# Designing a nanobody against a clostridial DUF3006 protein

The target is a DUF3006 domain-containing protein from Clostridia.

Target sequence: MKYIIDRLEEGLAICETELRKRISVPVSHLPKEVKEGDVLREEEGRFFLDSEETDKRRREMKKKLMDLFE

Starting nanobody, numbered sequentially rather than by an antibody scheme: QVQLVESGGGSVQAGGSLRLSCAASGNFSSIAAMGWFRQAPGKEREGVAALDPRVDIYYYADSVKGRFTVSLDNAKNTVYLQMNSLKPEDTALYYCAAVERGGDYYGYYRGKFKYWGQGTQVTVSA

In silico complex, binder last:
């Protein structure tokens, strides 16, 4: 299942799932140096940074930001 | 919710620099991106620059790339526009604007820029 880090608060990552549910994950359980907007993949209770999906999402967000100007 | 107040406008000769500030107040957790628009007399308002600090995404209009830099001071909830190598065609009323966060996985922004400042004048003389 994919998770998007919506925000980081005092040792917790507030994530949104693909089903639009919010969960809190301790940052200590996450890959090093995660940030808001990163996409995580969960496998057997462990979280990994999905670099490919993170990059894809960032490109899509930039396009949407540009579209707000046009 | 969110109120935006611009400052830092003024008059400068071509080649000069100015730094605009946009102080934001209110419910900042609802804001995804902030940016700058400008409107010259007799012209339509146009986008200048924006950032989404959640994901380190920056946008600049082609006419200002390499000359203008947008940045955020999270501690002060203040967005800046550093304007270098100013040209007479940069003369305009500059507005700060903000767009709300999208509410779902695929909706990155909630519609268009919703919150607007009242503007600060920038005048660049030849």
């Amino acid at each position: 299942m994919k998770y998007i880090i919506d925000r980081l608060e005092e040792g917790l990552a507030i994530c949104e799932t693909e089903l639009r549910k919010r969960i809190s994950v301790p940052v200590s359980h996450l890959p090093k140096e995660v940030k808001e907007g990163d996409v995580l993949r969960e496998e057997e209770g462990r979280f990994f940074l999905d670099s490919e999906e993170t990059d894809k999402r960032r490109r899509e967000m930039k396009k949407k930001l540009m579209d707000l100007f046009e | 919710q969110v109120q935006l107040v611009e400052s830092g406008g003024g008059s400068v000769q071509a080649g000069g620099s100015l730094r605009l500030s946009c102080a934001a107040s209110g419910n900042f957790s609802s804001i995804a991106a902030m940016g700058w628009f400008r409107q010259a007399p007799g012209k339509e308002r146009e986008g200048v620059a924006a950032l989404d600090p959640r994901v380190d995404i920056y946008y600049y209009a082609d006419s200002v790339k390499g000359r203008f830099t947008v940045s955020l001071d999270n501690a002060k909830n203040t967005v800046y526009l550093q304007m270098n190598s100013l040209k007479p065609e940069d003369t305009a009323l500059y507005y700060c604007a903000a767009v709300e966060r999208g509410g779902d996985y695929y909706g990155y922004y909630r519609g268009k820029f919703k919150y607007w400042g009242q503007g600060t004048q920038v005048t660049v003389s030849a």

All structures and outcomes here are computed predictions, not laboratory measurements.

## Glu56 and Ser111

Problem: The first variant has glutamate in place of Asp56 in CDR2, which forms a salt bridge with the target's Lys35, and serine in place of Gly111 in CDR3, which grazes target Leu68. Is it a weaker or stronger partner?

Solution: Apparently neither, so the starting design remains the baseline. Glu56 trades the salt bridge for a backbone hydrogen bond with target Arg58, perhaps an even exchange. Ser111 still only grazes.

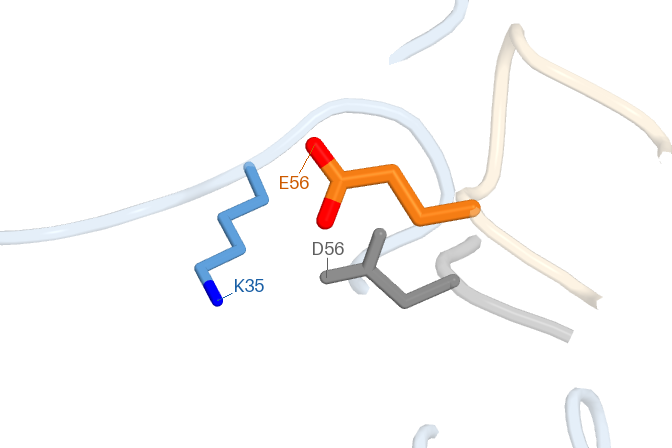
Glutamate in place of Asp56 near target Lys35, with the old side chain gray, the new one orange and target residues blue. Here and below, any dashes link polar atoms that lie close in one sampled model; the text goes by what most predictions agree on, which may be fewer bonds.

## Thr53 and Asp105

Problem: Next comes threonine in place of Pro53, which has no steady contact, and aspartate in place of Tyr105, which packs on target Ile4 and makes backbone hydrogen bonds with Glu16 and Arg57. Does this outperform the baseline?

Solution: Yes, it is predicted to, and both mutations carry forward. Neither new residue holds a steady contact, and the salt bridge to target Asp6 passes from the binder's Arg101 to its Arg54. The contacts leave the gain unexplained.

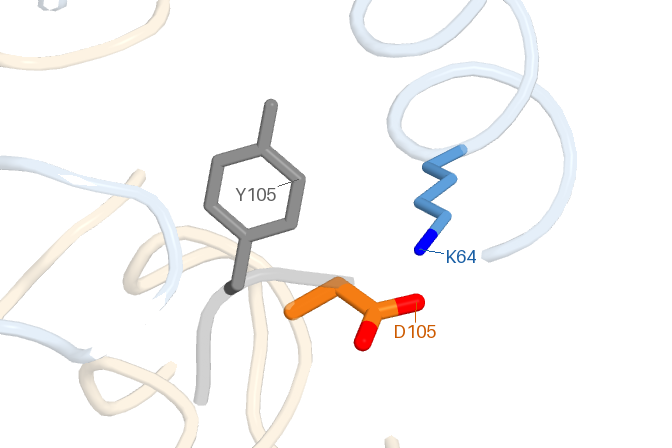
Aspartate in place of Tyr105 near target Lys64, with the old binder laid onto the new pose.

## Ser104 and Val113

Problem: In CDR3, we try serine in place of Asp104, now barely reaching target Arg20, and valine in place of Phe113, which rests on target Leu68 and Phe69. Is this a stronger binder?

Solution: Yes, stronger in the model, and it becomes the baseline. Ser104 hydrogen-bonds to target Glu16 and packs on Arg20, while Val113 just brushes Leu68. A neutral hydroxyl may suit the acidic Glu16 better than another carboxylate, though either mutation could be responsible.

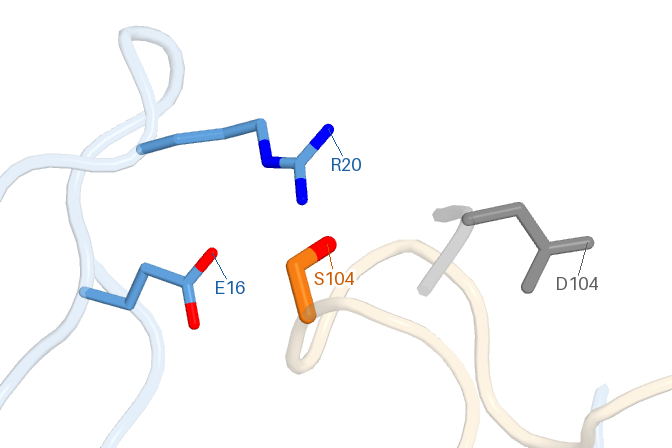
Serine in place of Asp104 beside target Glu16 and Arg20, with the old binder laid onto the new pose.

## Glu56 and Trp109

Problem: This variant has glutamate in place of Asp56, now backbone-bonded to target Arg58, and tryptophan in place of Tyr109, which lies against the target's helical Lys64, Leu65 and Leu68. Weaker or stronger?

Solution: Much weaker, the prediction says. Trp109 keeps those neighbors, but Glu56 loses contact and the binder's hydrogen bonds to target Asp6 and Glu16 disappear. Glu56 was tolerated earlier, so the larger ring may be displacing the loop.

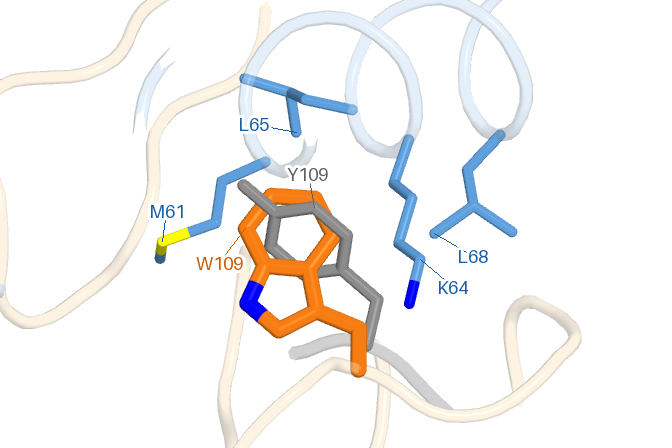
Tryptophan in place of Tyr109 among target Met61, Lys64, Leu65 and Leu68.

## Pro54, Asn56 and Phe106

Problem: Here we put proline in place of Arg54, asparagine in place of Asp56 and phenylalanine in place of Tyr106. Arg54 pairs with target Asp6, and Asp56 bonds to target Arg58. Tyr106 covers target Lys2, Ile4 and Glu16 through Glu18, hydrogen-bonding to their stretch of backbone. Does this outperform the baseline?

Solution: No, it is predicted to underperform badly, and the model finds no reliable binding arrangement. Proline cannot form the salt bridge and may distort CDR2, but the three mutations cannot be separated.

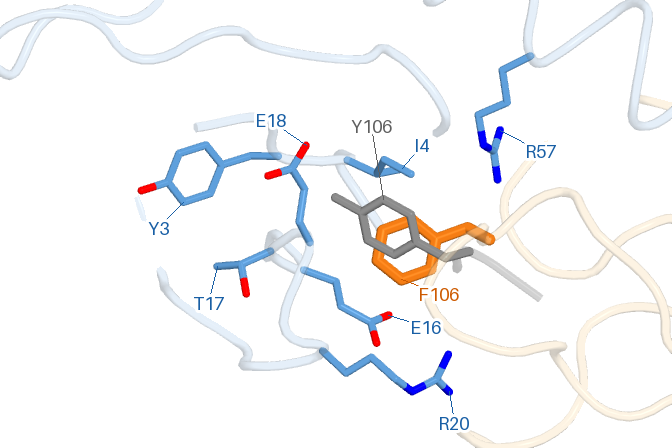
Phenylalanine in place of Tyr106 near target Ile4, Glu16, Thr17 and Glu18.

## Trp56 and Thr108

Problem: Now we try tryptophan in place of Asp56, with its bond to target Arg58, and threonine in place of Tyr108, which packs on target Arg57, Glu60, Met61 and Lys64. Is this a stronger binder?

Solution: No, it is expected to be far weaker. The nanobody shifts, with Trp56 packing on target Ile4, Glu36 and Gly37, and Thr108 hydrogen-bonding to target Asp67. Accommodating the bulky tryptophan may pull established contacts apart.

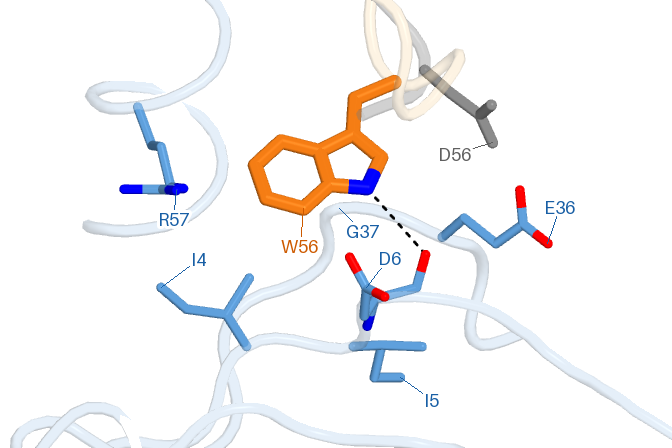
Tryptophan in place of Asp56 near target Ile4, Glu36 and Gly37, with the old binder laid onto the new pose.

## Phe58 and Trp97

Problem: This variant has phenylalanine in place of Tyr58, which skims target Lys62 and Leu65, and tryptophan in place of Ala97, at the base of CDR3, which skims target Phe69. Weaker or stronger?

Solution: Weaker, it appears from the model. Phe58 changes little. Trp97 packs on target Leu68 and Phe69, but the binder's Val99 loses Phe69, suggesting that the ring crowds an already occupied patch.

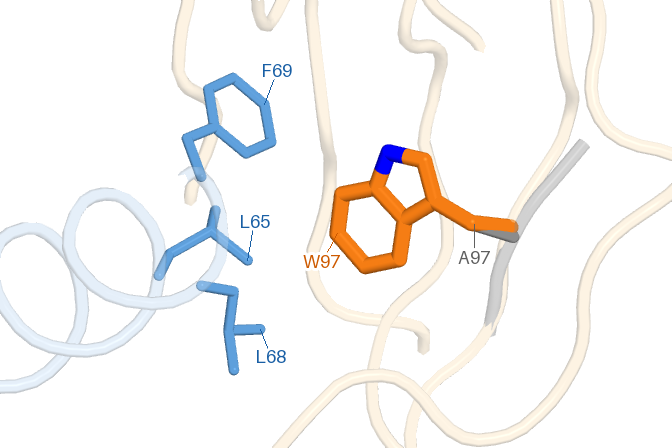
Tryptophan in place of Ala97 beside target Leu65, Leu68 and Phe69.

## Val57, Phe58 and His59

Problem: Along CDR2, we put valine in place of Ile57, phenylalanine in place of Tyr58 and histidine in place of Tyr59. Ile57 packs on target Arg58, Met61 and Lys62, Tyr58 makes only glancing contact, and Tyr59 covers target Leu65, Met66, Phe69 and Glu70. Does this outperform the baseline?

Solution: No, they are predicted to perform alike, so the baseline stays. Val57 keeps target Met61 and Lys62, and His59 keeps Leu65 and Met66, which may be enough. Tolerance of Phe58 here points to Trp97 as the previous variant's problem.

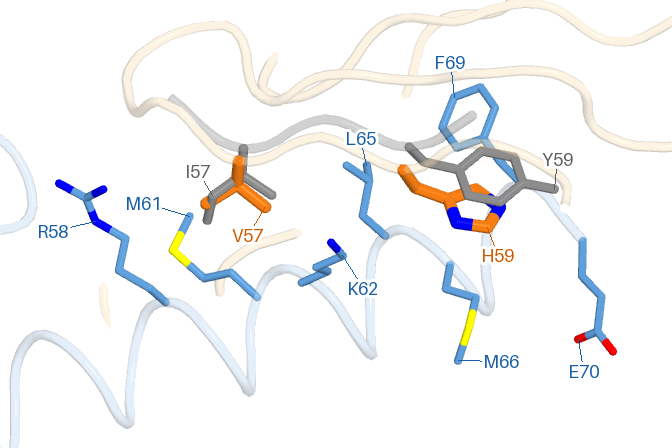
Histidine in place of Tyr59 and valine in place of Ile57, along target Met61, Lys62, Leu65 and Met66.

## Leu35 and Leu106

Problem: We try leucine in place of Gly35 in CDR1, which barely meets target Phe69, and leucine in place of Tyr106, whose ring spans target Lys2, Ile4 and Glu16 through Glu18. Is this a stronger binder?

Solution: No, it is modelled as weaker. Leu35 reaches target Leu68 and Phe69, while the binder's Val99 again loses Phe69. Leu106 gives up target Lys2, Thr17 and Glu18. Crowding, the missing ring or both could be responsible.

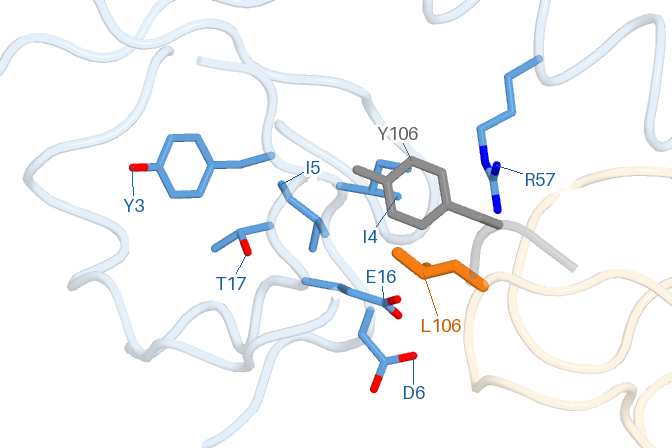
Leucine in place of Tyr106 near target Ile4, Asp6, Glu16 and Arg57.

## Phe106 and Pro108

Problem: This variant has phenylalanine in place of Tyr106, with its packing and hydrogen bonds, and proline in place of Tyr108, which lies along the target helix and hydrogen-bonds to Glu60. Weaker or stronger?

Solution: Stronger, by prediction, and both mutations join the baseline. Phe106 keeps all five packing partners without the hydrogen bonds, so the ring seems to matter more than the hydroxyl. Pro108 packs only on target Met61, but may stiffen CDR3 in a useful shape.

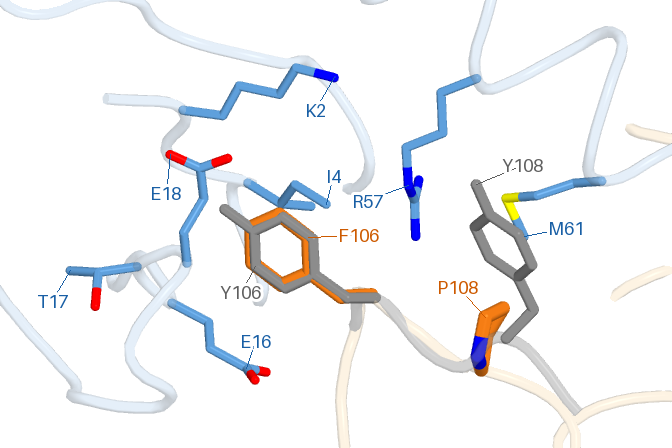
Phenylalanine in place of Tyr106 and proline in place of Tyr108, near target Lys2, Ile4, Glu16 and Met61.

## Val57 and Tyr111

Problem: Next is valine in place of Ile57, which packs on target Arg58, Met61 and Lys62, and tyrosine in place of Gly111, which grazes target Leu68. Does this outperform the baseline?

Solution: No, it underperforms in the prediction. Val57 keeps its partners. Tyr111 presses on target Lys64 and Leu65, while the binder's Ala50 loses Leu65. In this loop arrangement, the ring may disturb existing packing.

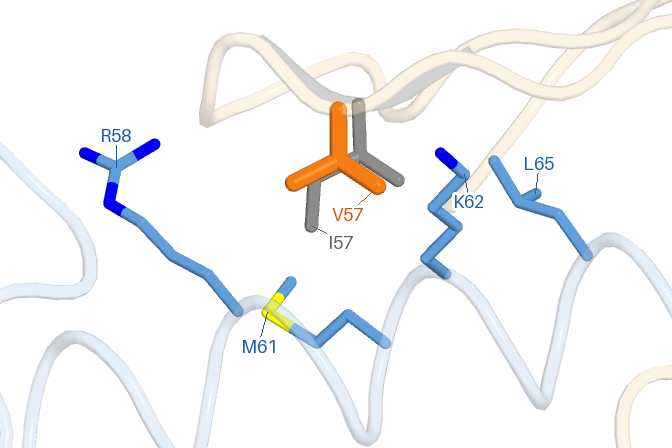
Valine in place of Ile57 beside target Arg58, Met61, Lys62 and Leu65.

## Val57 and Pro103

Problem: We pair valine in place of Ile57, on the same helical patch, with proline in place of Gly103, which has no steady contact. Is this a stronger binder?

Solution: No, it is predicted to bind about as well, and the baseline stands. Val57 preserves the packing and Pro103 hardly reaches target Arg20. Valine again looks harmless, implicating Tyr111 in the previous variant.

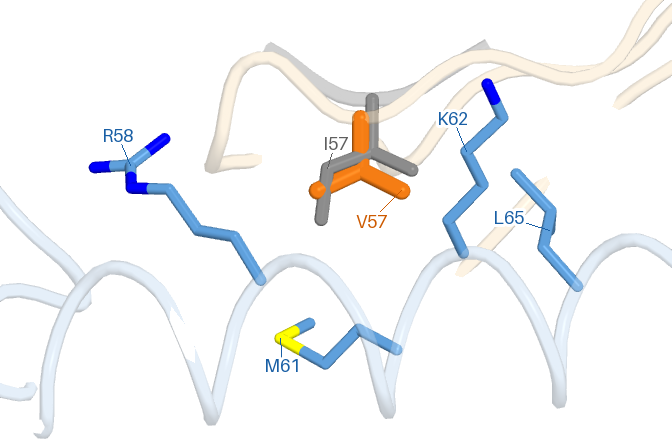
Valine in place of Ile57 among target Arg58, Met61, Lys62 and Leu65.

## Asp58, Ser59 and Lys105

Problem: This variant has aspartate in place of Tyr58, serine in place of Tyr59 and lysine in place of Asp105. Tyr58 skims the target helix and Tyr59 packs broadly against it. Asp105 now packs on target Ile4 and Asp6 and makes backbone hydrogen bonds with Glu16 and Arg57, despite nearby negative charges. Weaker or stronger?

Solution: Far weaker, it appears computationally. Asp58 gains a backbone hydrogen bond with target Lys62, and Lys105 a salt bridge with target Asp6. However, position 105 loses its backbone bonds and Ser59 retains only target Met66, losses that probably outweigh the better charge match.

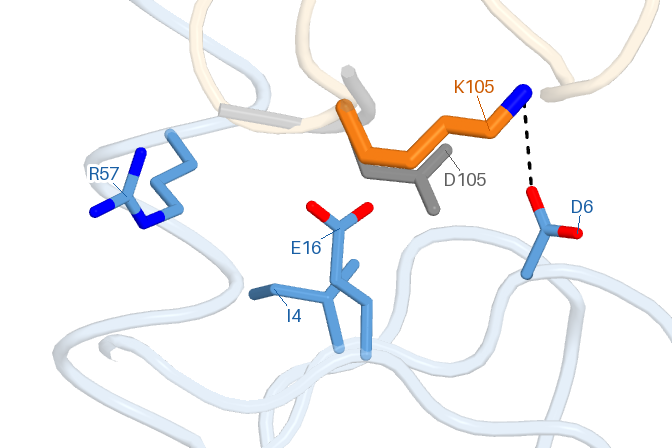
Lysine in place of Asp105 near target Ile4, Asp6, Glu16 and Arg57.

## Val57, Asp107 and Tyr111

Problem: Here we combine valine in place of Ile57, aspartate in place of Gly107 and tyrosine in place of Gly111. Ile57 packs on the target helix, Gly107 has no steady contact, and Gly111 grazes target Leu68. Does this outperform the baseline?

Solution: Yes, it is predicted to, and all three carry forward. The other two mutations fared worse without Asp107, so it makes the difference. It lightly touches target Arg20 and Lys64, whose positive charges may help position the loop. Tyr111 now only brushes Leu68, and the binder's Tyr109 gains target Met61.

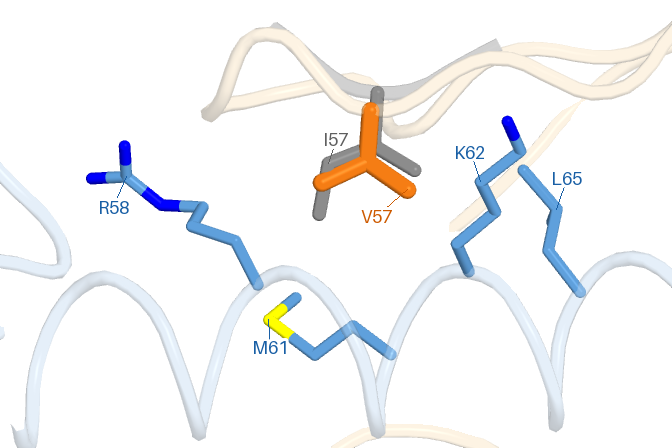
Valine in place of Ile57 next to target Arg58, Met61, Lys62 and Leu65.

## Asn54, Phe58 and Arg104

Problem: We try asparagine in place of Arg54, phenylalanine in place of Tyr58 and arginine in place of Ser104. Arg54 pairs with target Asp6, Tyr58 skims the helix, and Ser104 hydrogen-bonds to target Glu16 and Arg20. Is this a stronger binder?

Solution: No, it is computed to be much weaker. Asn54 loses its salt bridge, and although Arg104 forms one with target Glu16, it sits close to the positive Arg22. Either could hurt, whereas Phe58 was tolerated before.

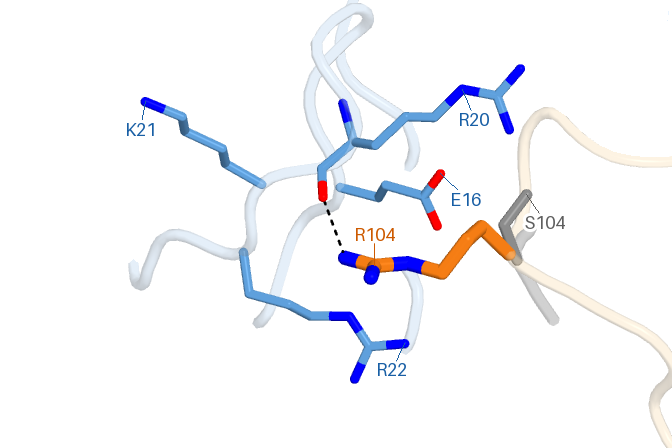
Arginine in place of Ser104 near target Glu16, Arg20, Lys21 and Arg22.

## Lys106 and Tyr113

Problem: This variant has lysine in place of Phe106, which covers the target patch around Ile4 and Thr17, and tyrosine in place of Val113, which brushes target Leu68. Weaker or stronger?

Solution: Much weaker, the model indicates. Tyr113 packs on target Leu68 and Phe69, but Lys106 leaves its patch for a backbone hydrogen bond with target Lys64. Losing the ring at 106 is a likely cause, though it is not tested alone.

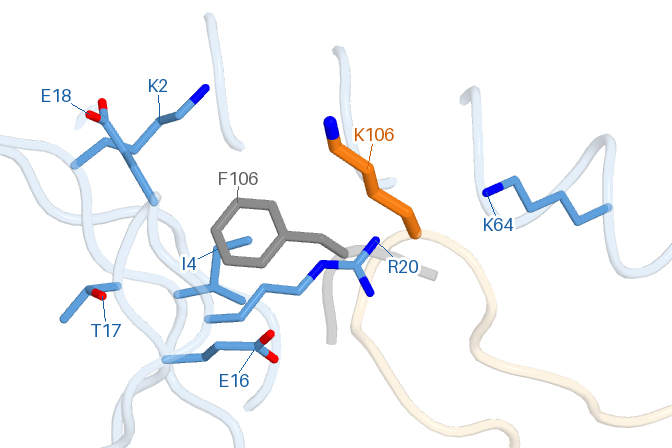
Lysine in place of Phe106, with target Lys2, Ile4, Glu16, Thr17 and Lys64.

## Gly104 and His105

Problem: We put glycine in place of Ser104, which hydrogen-bonds to target Glu16 and Arg20, and histidine in place of Asp105, which packs on target Ile4 and Asp6. Does this outperform the baseline?

Solution: No, it is predicted to fall far short. His105 keeps the packing and backbone bonds and adds a hydrogen bond to Asp6, but Gly104 scarcely touches serine's partners. The missing hydroxyl and a floppier loop may explain the drop.

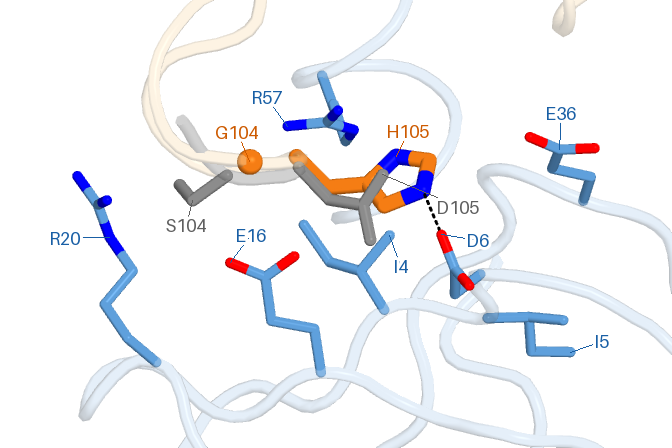
Histidine in place of Asp105 and glycine in place of Ser104, near target Ile4, Asp6, Glu16 and Arg20.

## What this target wants

The best design is the variant that introduces Val57, Asp107 and Tyr111, and it also carries Thr53, Ser104, Asp105, Phe106, Pro108 and Val113. It is predicted to bind far better than the starting nanobody, with a confidently modelled interface.

Final sequence: QVQLVESGGGSVQAGGSLRLSCAASGNFSSIAAMGWFRQAPGKEREGVAALDTRVDVYYYADSVKGRFTVSLDNAKNTVYLQMNSLKPEDTALYYCAAVERGGSDFDPYRYKVKYWGQGTQVTVSA

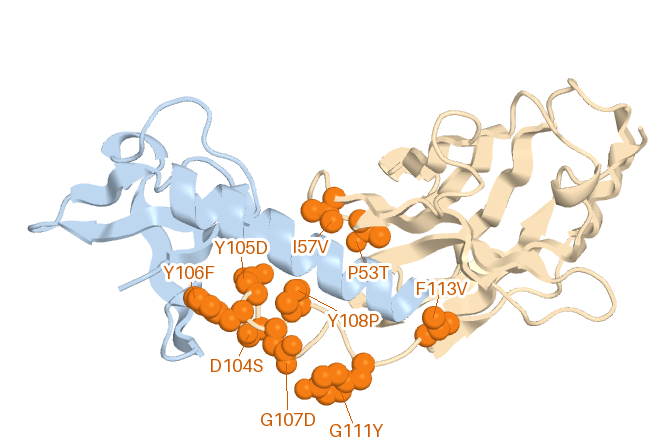
The final complex, with the target pale blue, the binder pale orange and side chains that differ from the start as orange spheres.

On the target's helical surface, the predictions favor hydrophobic packing around Met61, Leu65, Leu68 and Phe69. The binder supplies it through framework Phe37, Ala50, Val55, Val57, Tyr59, Val99, Pro108 and Tyr109. Position 57 accepts valine or isoleucine, and 59 seems to need a ring.

Around the target's strands, they favor arginine at binder position 54 to pair with Asp6, a small hydroxyl at 104 between Glu16 and Arg20, and an aromatic ring at 106. Aspartate suits 107, and holds up at 105 despite its acidic neighbors.

Designs predicted to do worse often add bulk at binder positions 35, 56, 97 or 109, or put a positive side chain at 104 through 106, although each such mutation comes with others. New contacts are a poor guide when they displace the ones already in place.